# Reading a minibinder interface, swap by swap

The target is a bacterial bAvd-like domain-containing protein: MALYYDLPVYRDTYALVLMLFKFTKEFPKEFKYSLAENMRRDALVLVRAIYRANKAENKQRELEDFMDGFELLKLEIRLCVDMKLLPMRKQAQLSALMGRIGRQVTGWKKANR

The starting design is a 67-residue minibinder: MTEEERAEFLAERKEGIKEIAKILVEEYKNGNPKALDELKLLLSIFAEPSEDDKEFRKVVEEAIKEL

This is the structural model for those sequences.
Amino acid sequence: MALYYDLPVYRDTYALVLMLFKFTKEFPKEFKYSLAENMRRDALVLVRAIYRANKAENKQRELEDFMDGFELLKLEIRLCVDMKLLPMRKQAQLSALMGRIGRQVTGWKKANR
Amino acid sequence: MTEEERAEFLAERKEGIKEIAKILVEEYKNGNPKALDELKLLLSIFAEPSEDDKEFRKVVEEAIKEL
Repeated sequence: MALYYDLPVYRDTYALVLMLFKFTKEFPKEFKYSLAENMRRDALVLVRAIYRANKAENKQRELEDFMDGFELLKLEIRLCVDMKLLPMRKQAQLSALMGRIGRQVTGWKKANR
Repeated sequence: MTEEERAEFLAERKEGIKEIAKILVEEYKNGNPKALDELKLLLSIFAEPSEDDKEFRKVVEEAIKEL
């Protein structure tokens, strides 16, 4: 049985969560209990979806839930960029990581059709 | 992965989980009640009876004791 935390997509999604928790820690008060909180929650939900997909007989539902949450998180990150809450260097790190995650989940869905 | 490499990986993962849990505990203490829901969500990720999940849960539970 493959350990869920050995999956490349799990490692990358976990790294994304840790980065987002660190980045949002310094958000101004007006965003702290709205955008930052939503991003943290949405990111944790992504990790749970991977964990559940690894165990599930019907992985398609869990991976579809992941993709829905992933698109929401991408929107939230775009809002952070638009509001100048994330410096360009951090935006680049997030974009690269999210690109890898998206490709990994898409591949995982195809392998389990 | 060798047993030594796996032990190092698990230790690093536990440290990251601890950091996340401590951030959430601090936010709860600072008046963000949603942080408790997020701590419960974090625990739900490690819900299996496996030894690894038990260790990850212990890390989160230890941080929660500060509440």

The target's site is mostly helical. It offers tyrosines (Y4, Y5, Y10, Y14, Y33, Y51), nonpolar side chains (L18, F21, L44, V47) and charged groups (D6, R11, E37, R40, R41, R48, K55).

Every structure and binding effect here comes from prediction, so these are presumably reasonable guesses, not measurements. Each candidate carries one swap in the binder and is compared with the baseline, the best design so far.

## 1. L24N

Q: Is the L24N variant a weaker or stronger partner for the target?

A: Much weaker, the prediction suggests. In the binder's first helix, L24 rests against target F21, whereas the asparagine variant cannot be placed reliably. A small polar amide is probably a poor substitute for leucine against an aromatic ring.

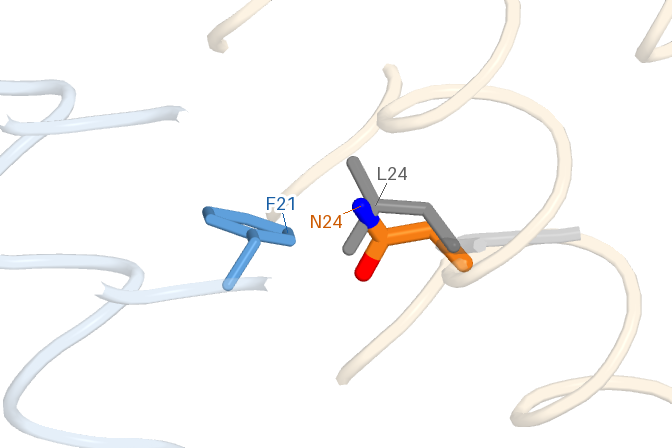
L24N beside target F21, with the old side chain in gray, the new one in orange and target residues in blue. Dashes in these pictures mark polar contacts in a single prediction; a bond that most other predictions lack is treated as absent in the text.

## 2. E27V

Q: Can I order E27V without worrying about losing binding?

A: No, binding is predicted to drop. E27, also in the first helix, lies near the like charge of target E37 but forms a salt bridge with target R40. The variant's pose is uncertain, though valine's inability to form that bridge is a plausible cause.

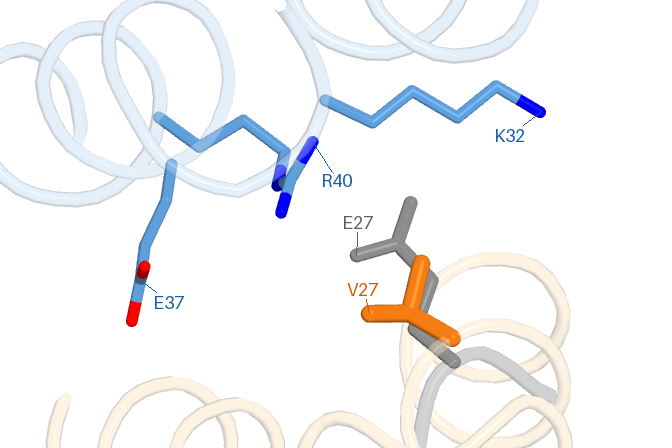
E27V with target K32, E37 and R40.

## 3. K34F

Q: Should K34F be avoided?

A: Yes, predicted binding falls. K34, in the second helix, lies against target E37, and phenylalanine yields no dependable pose. A flexible, positive side chain presumably suits this acidic neighbor better than a nonpolar ring.

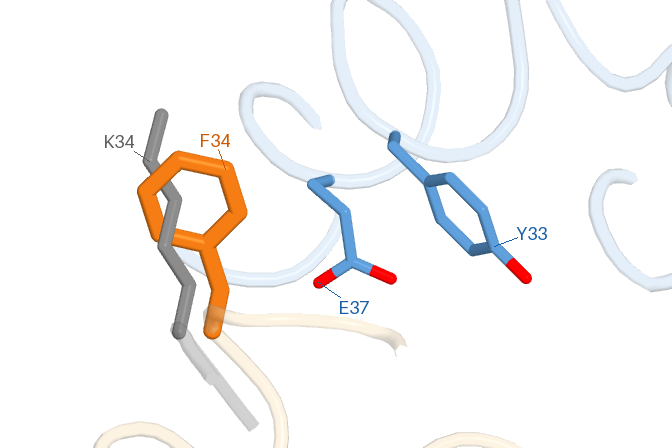
K34F with target Y33 and E37.

## 4. A47P

Q: Does A47P improve binding, or is it a liability?

A: It greatly improves predicted binding. Alanine, in the loop after the second helix, only grazes target Y51, while proline settles against it. Elsewhere, binder M1 reaches target D6, binder F9 meets target Y10, and binder R13 hydrogen-bonds to target Y4. Proline often pairs well with aromatic rings and may also stiffen the loop. A47P joins the baseline.

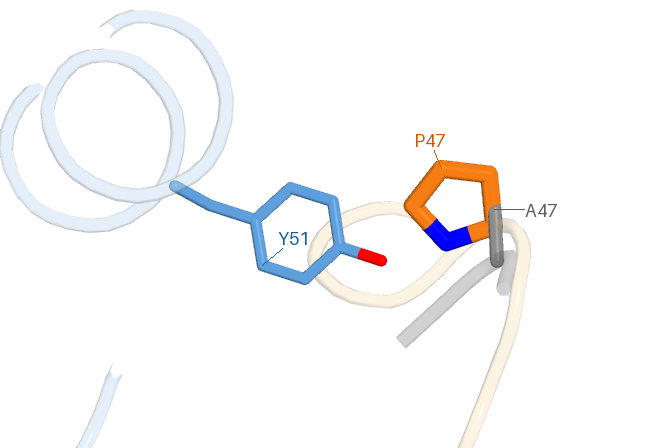
A47P beside target Y51.

## 5. R6L

Q: Is R6L an upgrade over the baseline for binding?

A: No, it is a predicted downgrade. Both side chains touch target Y5 from the first helix, but only arginine forms a salt bridge with target D6. Losing that charge pair probably matters, although packing also shifts elsewhere.

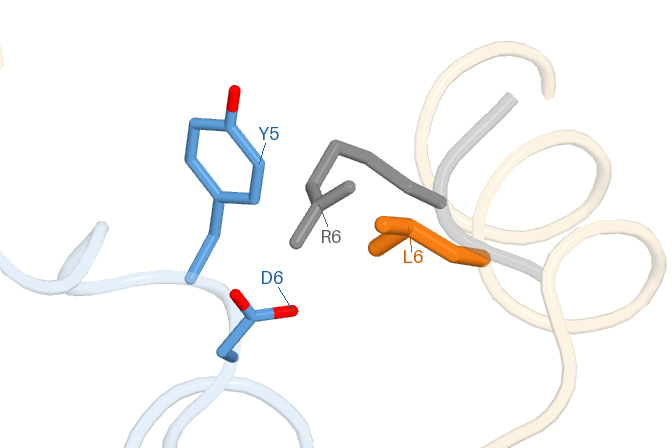
R6L with target Y5 and D6.

## 6. E27D

Q: Does E27D make a weaker or stronger partner?

A: Apparently neither, as modelled. The shorter acid trades contact with target K32 for target Y33 and keeps the salt bridge to target R40. Taken with E27V, this suggests that charge matters more than length here. The baseline retains E27.

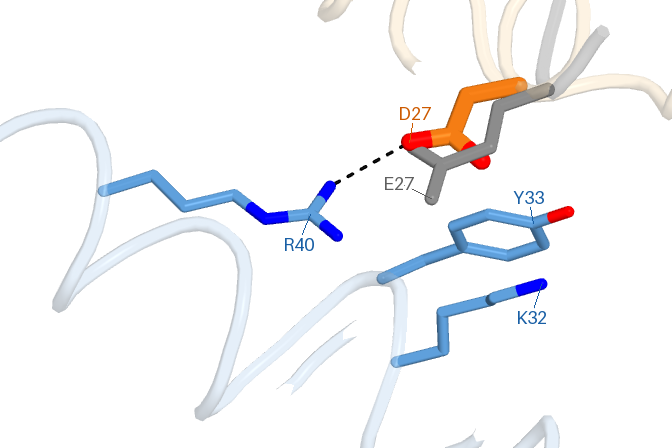
E27D with target K32, Y33 and R40.

## 7. E48D

Q: Can I order E48D without putting binding at risk?

A: Yes, binding is expected to improve substantially. In the loop, E48 has a backbone hydrogen bond with target Y51 and a salt bridge with target K55. Aspartate gives up the bridge but nestles against target Y4 and Y51, hydrogen-bonding to the latter. Binder R6 also gains contact with target L3. The closer fit to the tyrosines seems to outweigh the bridge and some contacts lost elsewhere. The baseline now carries A47P and E48D.

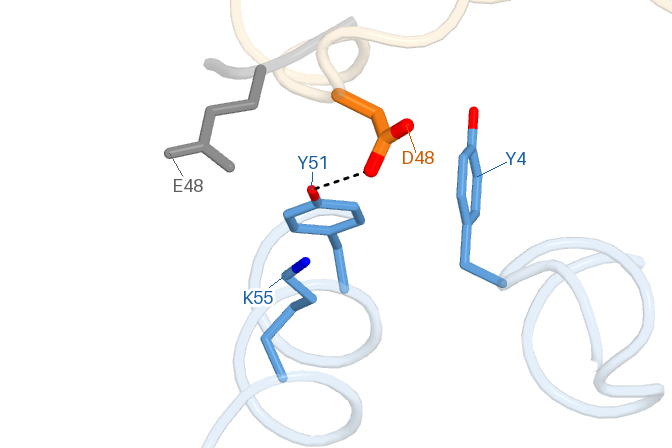
E48D with target Y4, Y51 and K55.

## 8. E12K

Q: Is E12K a swap to avoid?

A: Yes, predicted binding drops sharply. E12, in the first helix, merely brushes target Y14, and lysine makes no lasting contact. Far from the swap, binder D48 loses its hold on target Y4 and Y51. The effect looks indirect, and the local contacts do not explain it.

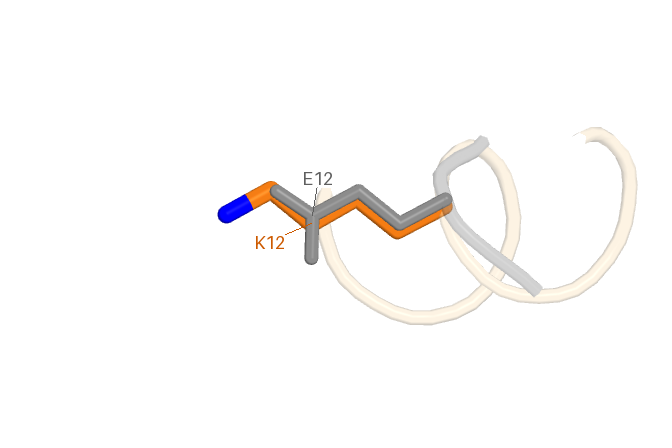
E12K, with no target residue near enough to be drawn.

## 9. D52L

Q: Does D52L help binding, or is it a liability?

A: It is a predicted liability. D52, in the third helix, hydrogen-bonds to target Y5, while leucine can only lean against it. Binder M1 and R6 also lose contacts near the target's N-terminus. The hydrogen bond may help keep this end of the interface aligned.

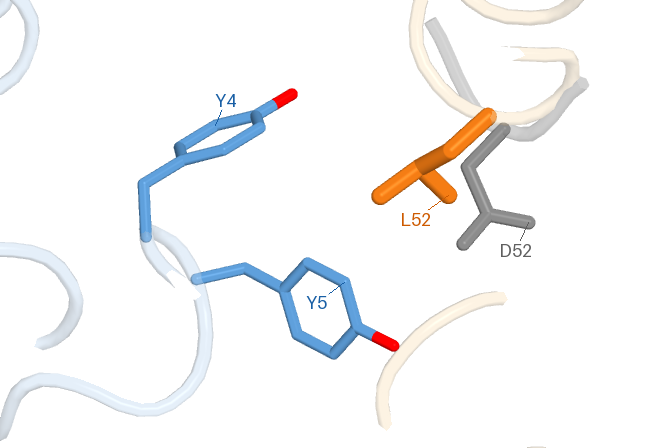
D52L with target Y4 and Y5.

## 10. M1I

Q: Is M1I a step up from the baseline?

A: No, it is a step down in the prediction. At the binder's N-terminus, both residues touch target D6 and R11, so the local contacts give no clear reason. Binder D48 does lose contact with target Y4.

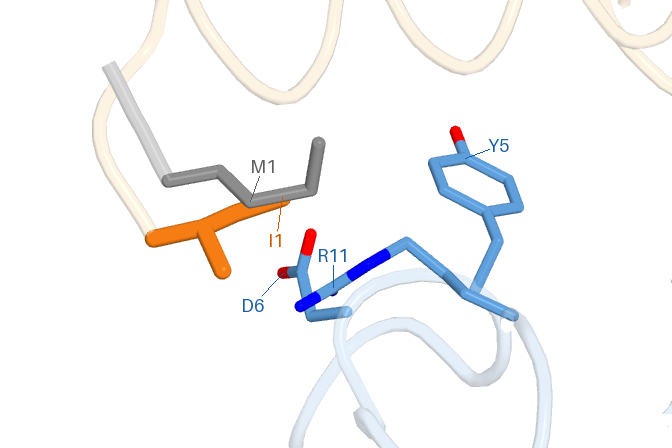
M1I with target Y5, D6 and R11.

## 11. D52F

Q: Is the D52F variant a weaker or stronger partner?

A: Far weaker, it appears from the model. Like leucine, phenylalanine replaces the hydrogen bond to target Y5 with packing, and binder F9 now loses contact with that tyrosine. Both swaps point to a need for a polar partner, and the ring's bulk may add to the cost.

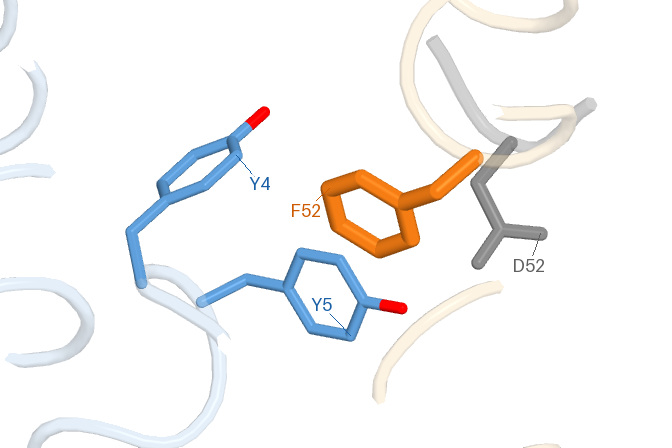
D52F with target Y4 and Y5.

## 12. E12R

Q: Can I order E12R and count on keeping binding?

A: No, binding is expected to fall. Arginine, like glutamate, only skims target Y14. Binder D48 gains a salt bridge with target K55 but loses contact with target Y4. Since lysine also fares poorly, positive charge may be unwelcome here, though no direct contact shows why.

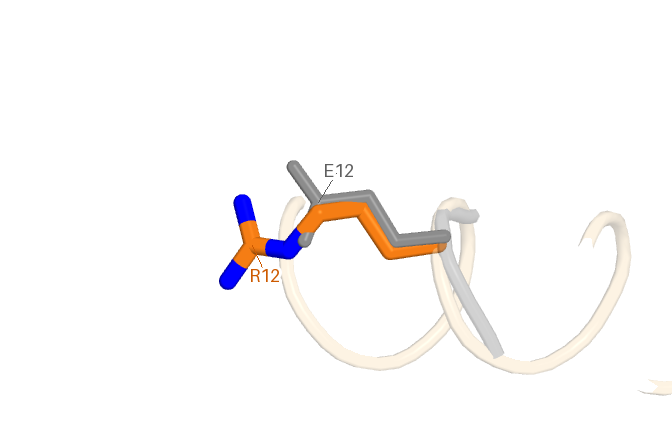
E12R, with no target residue within drawing range.

## 13. P47M

Q: Should we steer clear of P47M?

A: Yes, computed binding falls steeply. Proline sits against target Y51, whereas methionine finds no steady partner, and binder M1 loses target D6 and R11. With both alanine and methionine trailing proline, the rigid ring seems to matter more than nonpolar bulk.

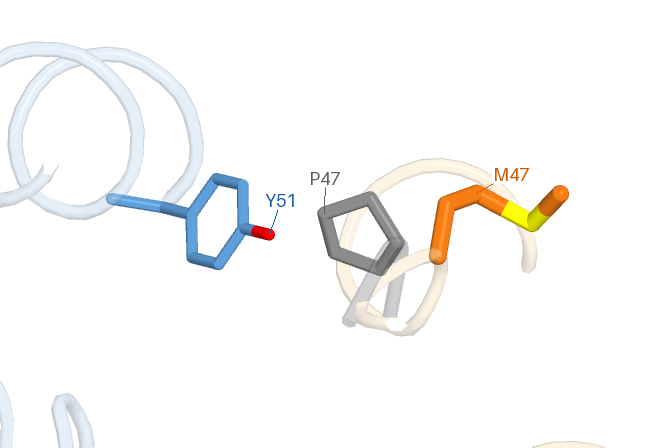
P47M beside target Y51.

## 14. D48L

Q: Is D48L a benefit to binding or a liability?

A: It is a serious liability in the prediction. Leucine keeps none of aspartate's contacts with target Y4 and Y51. Binder P47 also leaves target Y51, and the hydrogen bonds from binder S44 to target R48 and binder D52 to target Y5 disappear. The short, polar aspartate probably anchors this whole stretch.

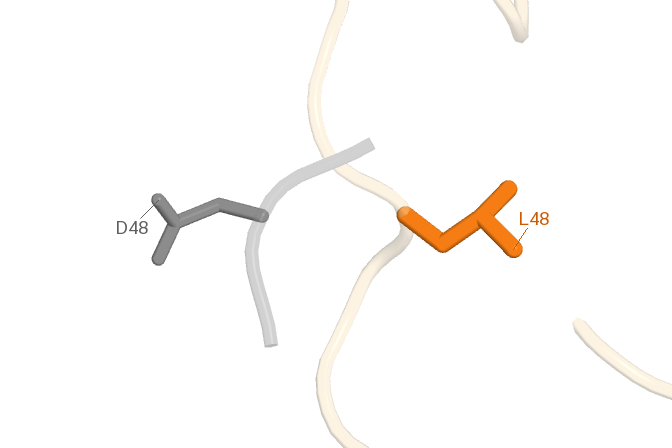
D48L, with the old binder overlaid on the new pose and no target residue close enough to be drawn.

## 15. F46K

Q: Is F46K an upgrade over the baseline?

A: No, it is a large predicted downgrade. In the loop, F46 hardly reaches target Y4, while lysine contacts target Y4 and Y51. Yet binder D48 stops packing against target Y51. Lysine may compete with that neighbor, or phenylalanine may support the binder's own fold.

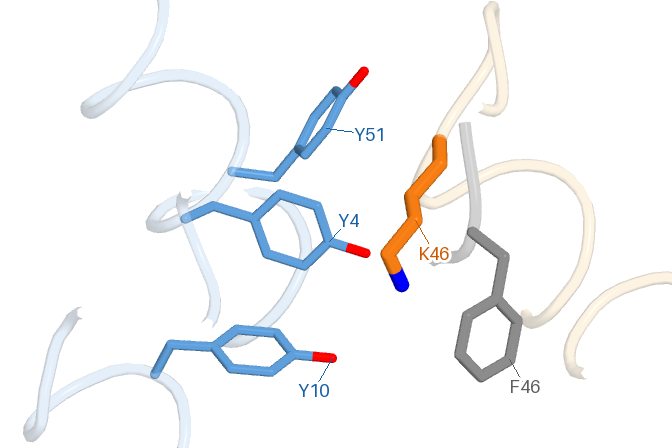
F46K with target Y4, Y10 and Y51.

## 16. N30V

Q: Does N30V give the target a weaker or stronger partner?

A: Weaker, by the model's account. At the end of the first helix, both residues only graze target Y33, which explains little. Binder D48 loses its packing with target Y4 and its hydrogen bond to target Y51. Valine may fit the backbone poorly where the helix ends.

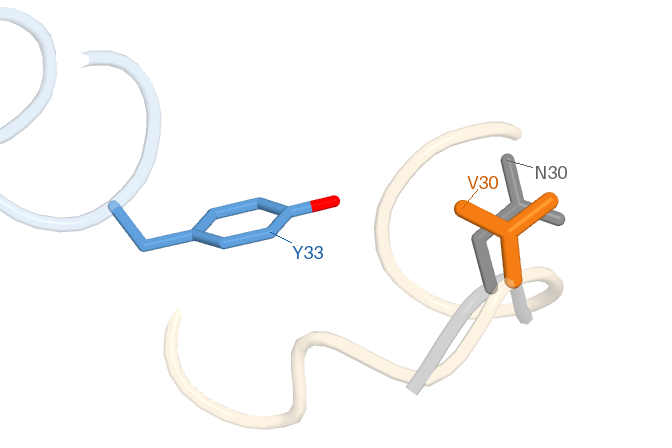
N30V beside target Y33.

## 17. L41N

Q: Can I order L41N without fear of losing binding?

A: No, modelled binding declines. In the second helix, L41 lies against target R41 and L44, which asparagine scarcely reaches. Hydrogen bonds from binder S44 and D48 are lost too. Leucine's nonpolar surface likely helps seat this helix.

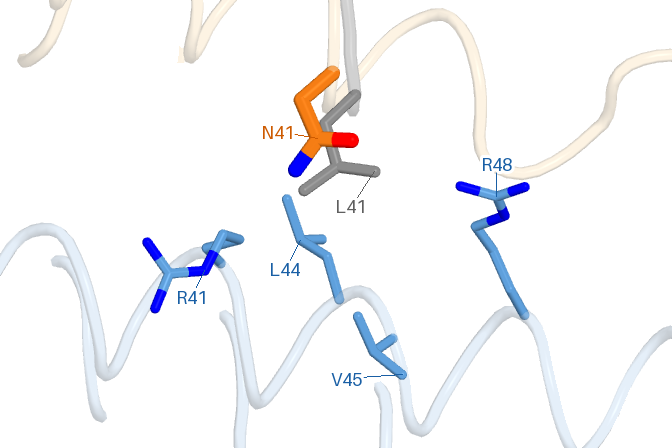
L41N with target R41, L44, V45 and R48.

## 18. E38Q

Q: Should E38Q be avoided?

A: Not necessarily; it is predicted to be neutral. E38, in the second helix, sits close to the like charge of target E37. Glutamine removes that pairing and hydrogen-bonds to the same residue's backbone, with no clear gain. The repulsion may cost little, and the baseline retains E38.

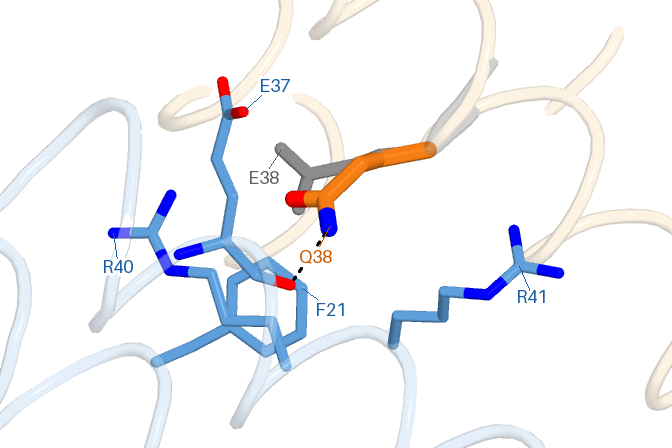
E38Q with target F21, E37, R40 and R41.

## What the target wants

The best design carries A47P and E48D and is predicted to bind far better than the start, with a confidently modelled interface: MTEEERAEFLAERKEGIKEIAKILVEEYKNGNPKALDELKLLLSIFPDPSEDDKEFRKVVEEAIKEL

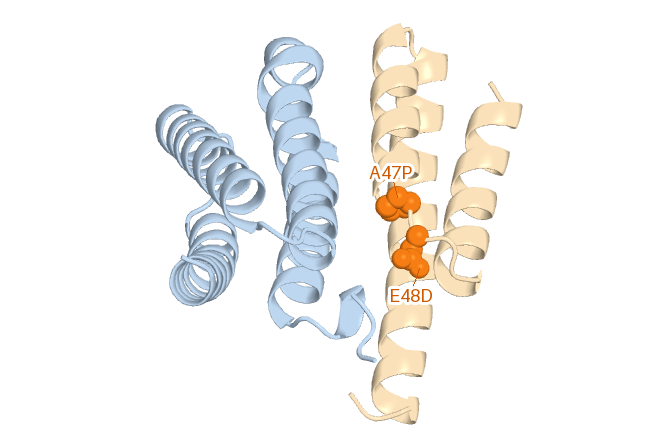
The final complex, with the target in pale blue, the binder in pale orange and the side chains changed by A47P and E48D as orange spheres.

The predictions favor a rigid proline at binder position 47 against target Y51, followed by a short aspartate that meets target Y4 and Y51. They also favor leucine at binder position 24 against target F21, and at 41 against target R41 and L44. Binder F9, R13, I17, I20, I23, I45 and D53 fill out the modelled interface, though no candidate tests them.

Among polar contacts, the predictions favor binder R6 for target D6, either acid at binder position 27 for target R40, binder K34 beside target E37, and binder D52 hydrogen-bonding to target Y5. Binder position 38 accepts glutamate or glutamine.

They argue against replacing those charged partners with nonpolar residues, or those leucines with asparagine. They also disfavor positive charge at binder position 12, lysine at 46, valine at 30 and isoleucine at 1. Even a residue that hardly touches the target can carry a large predicted cost when swapped.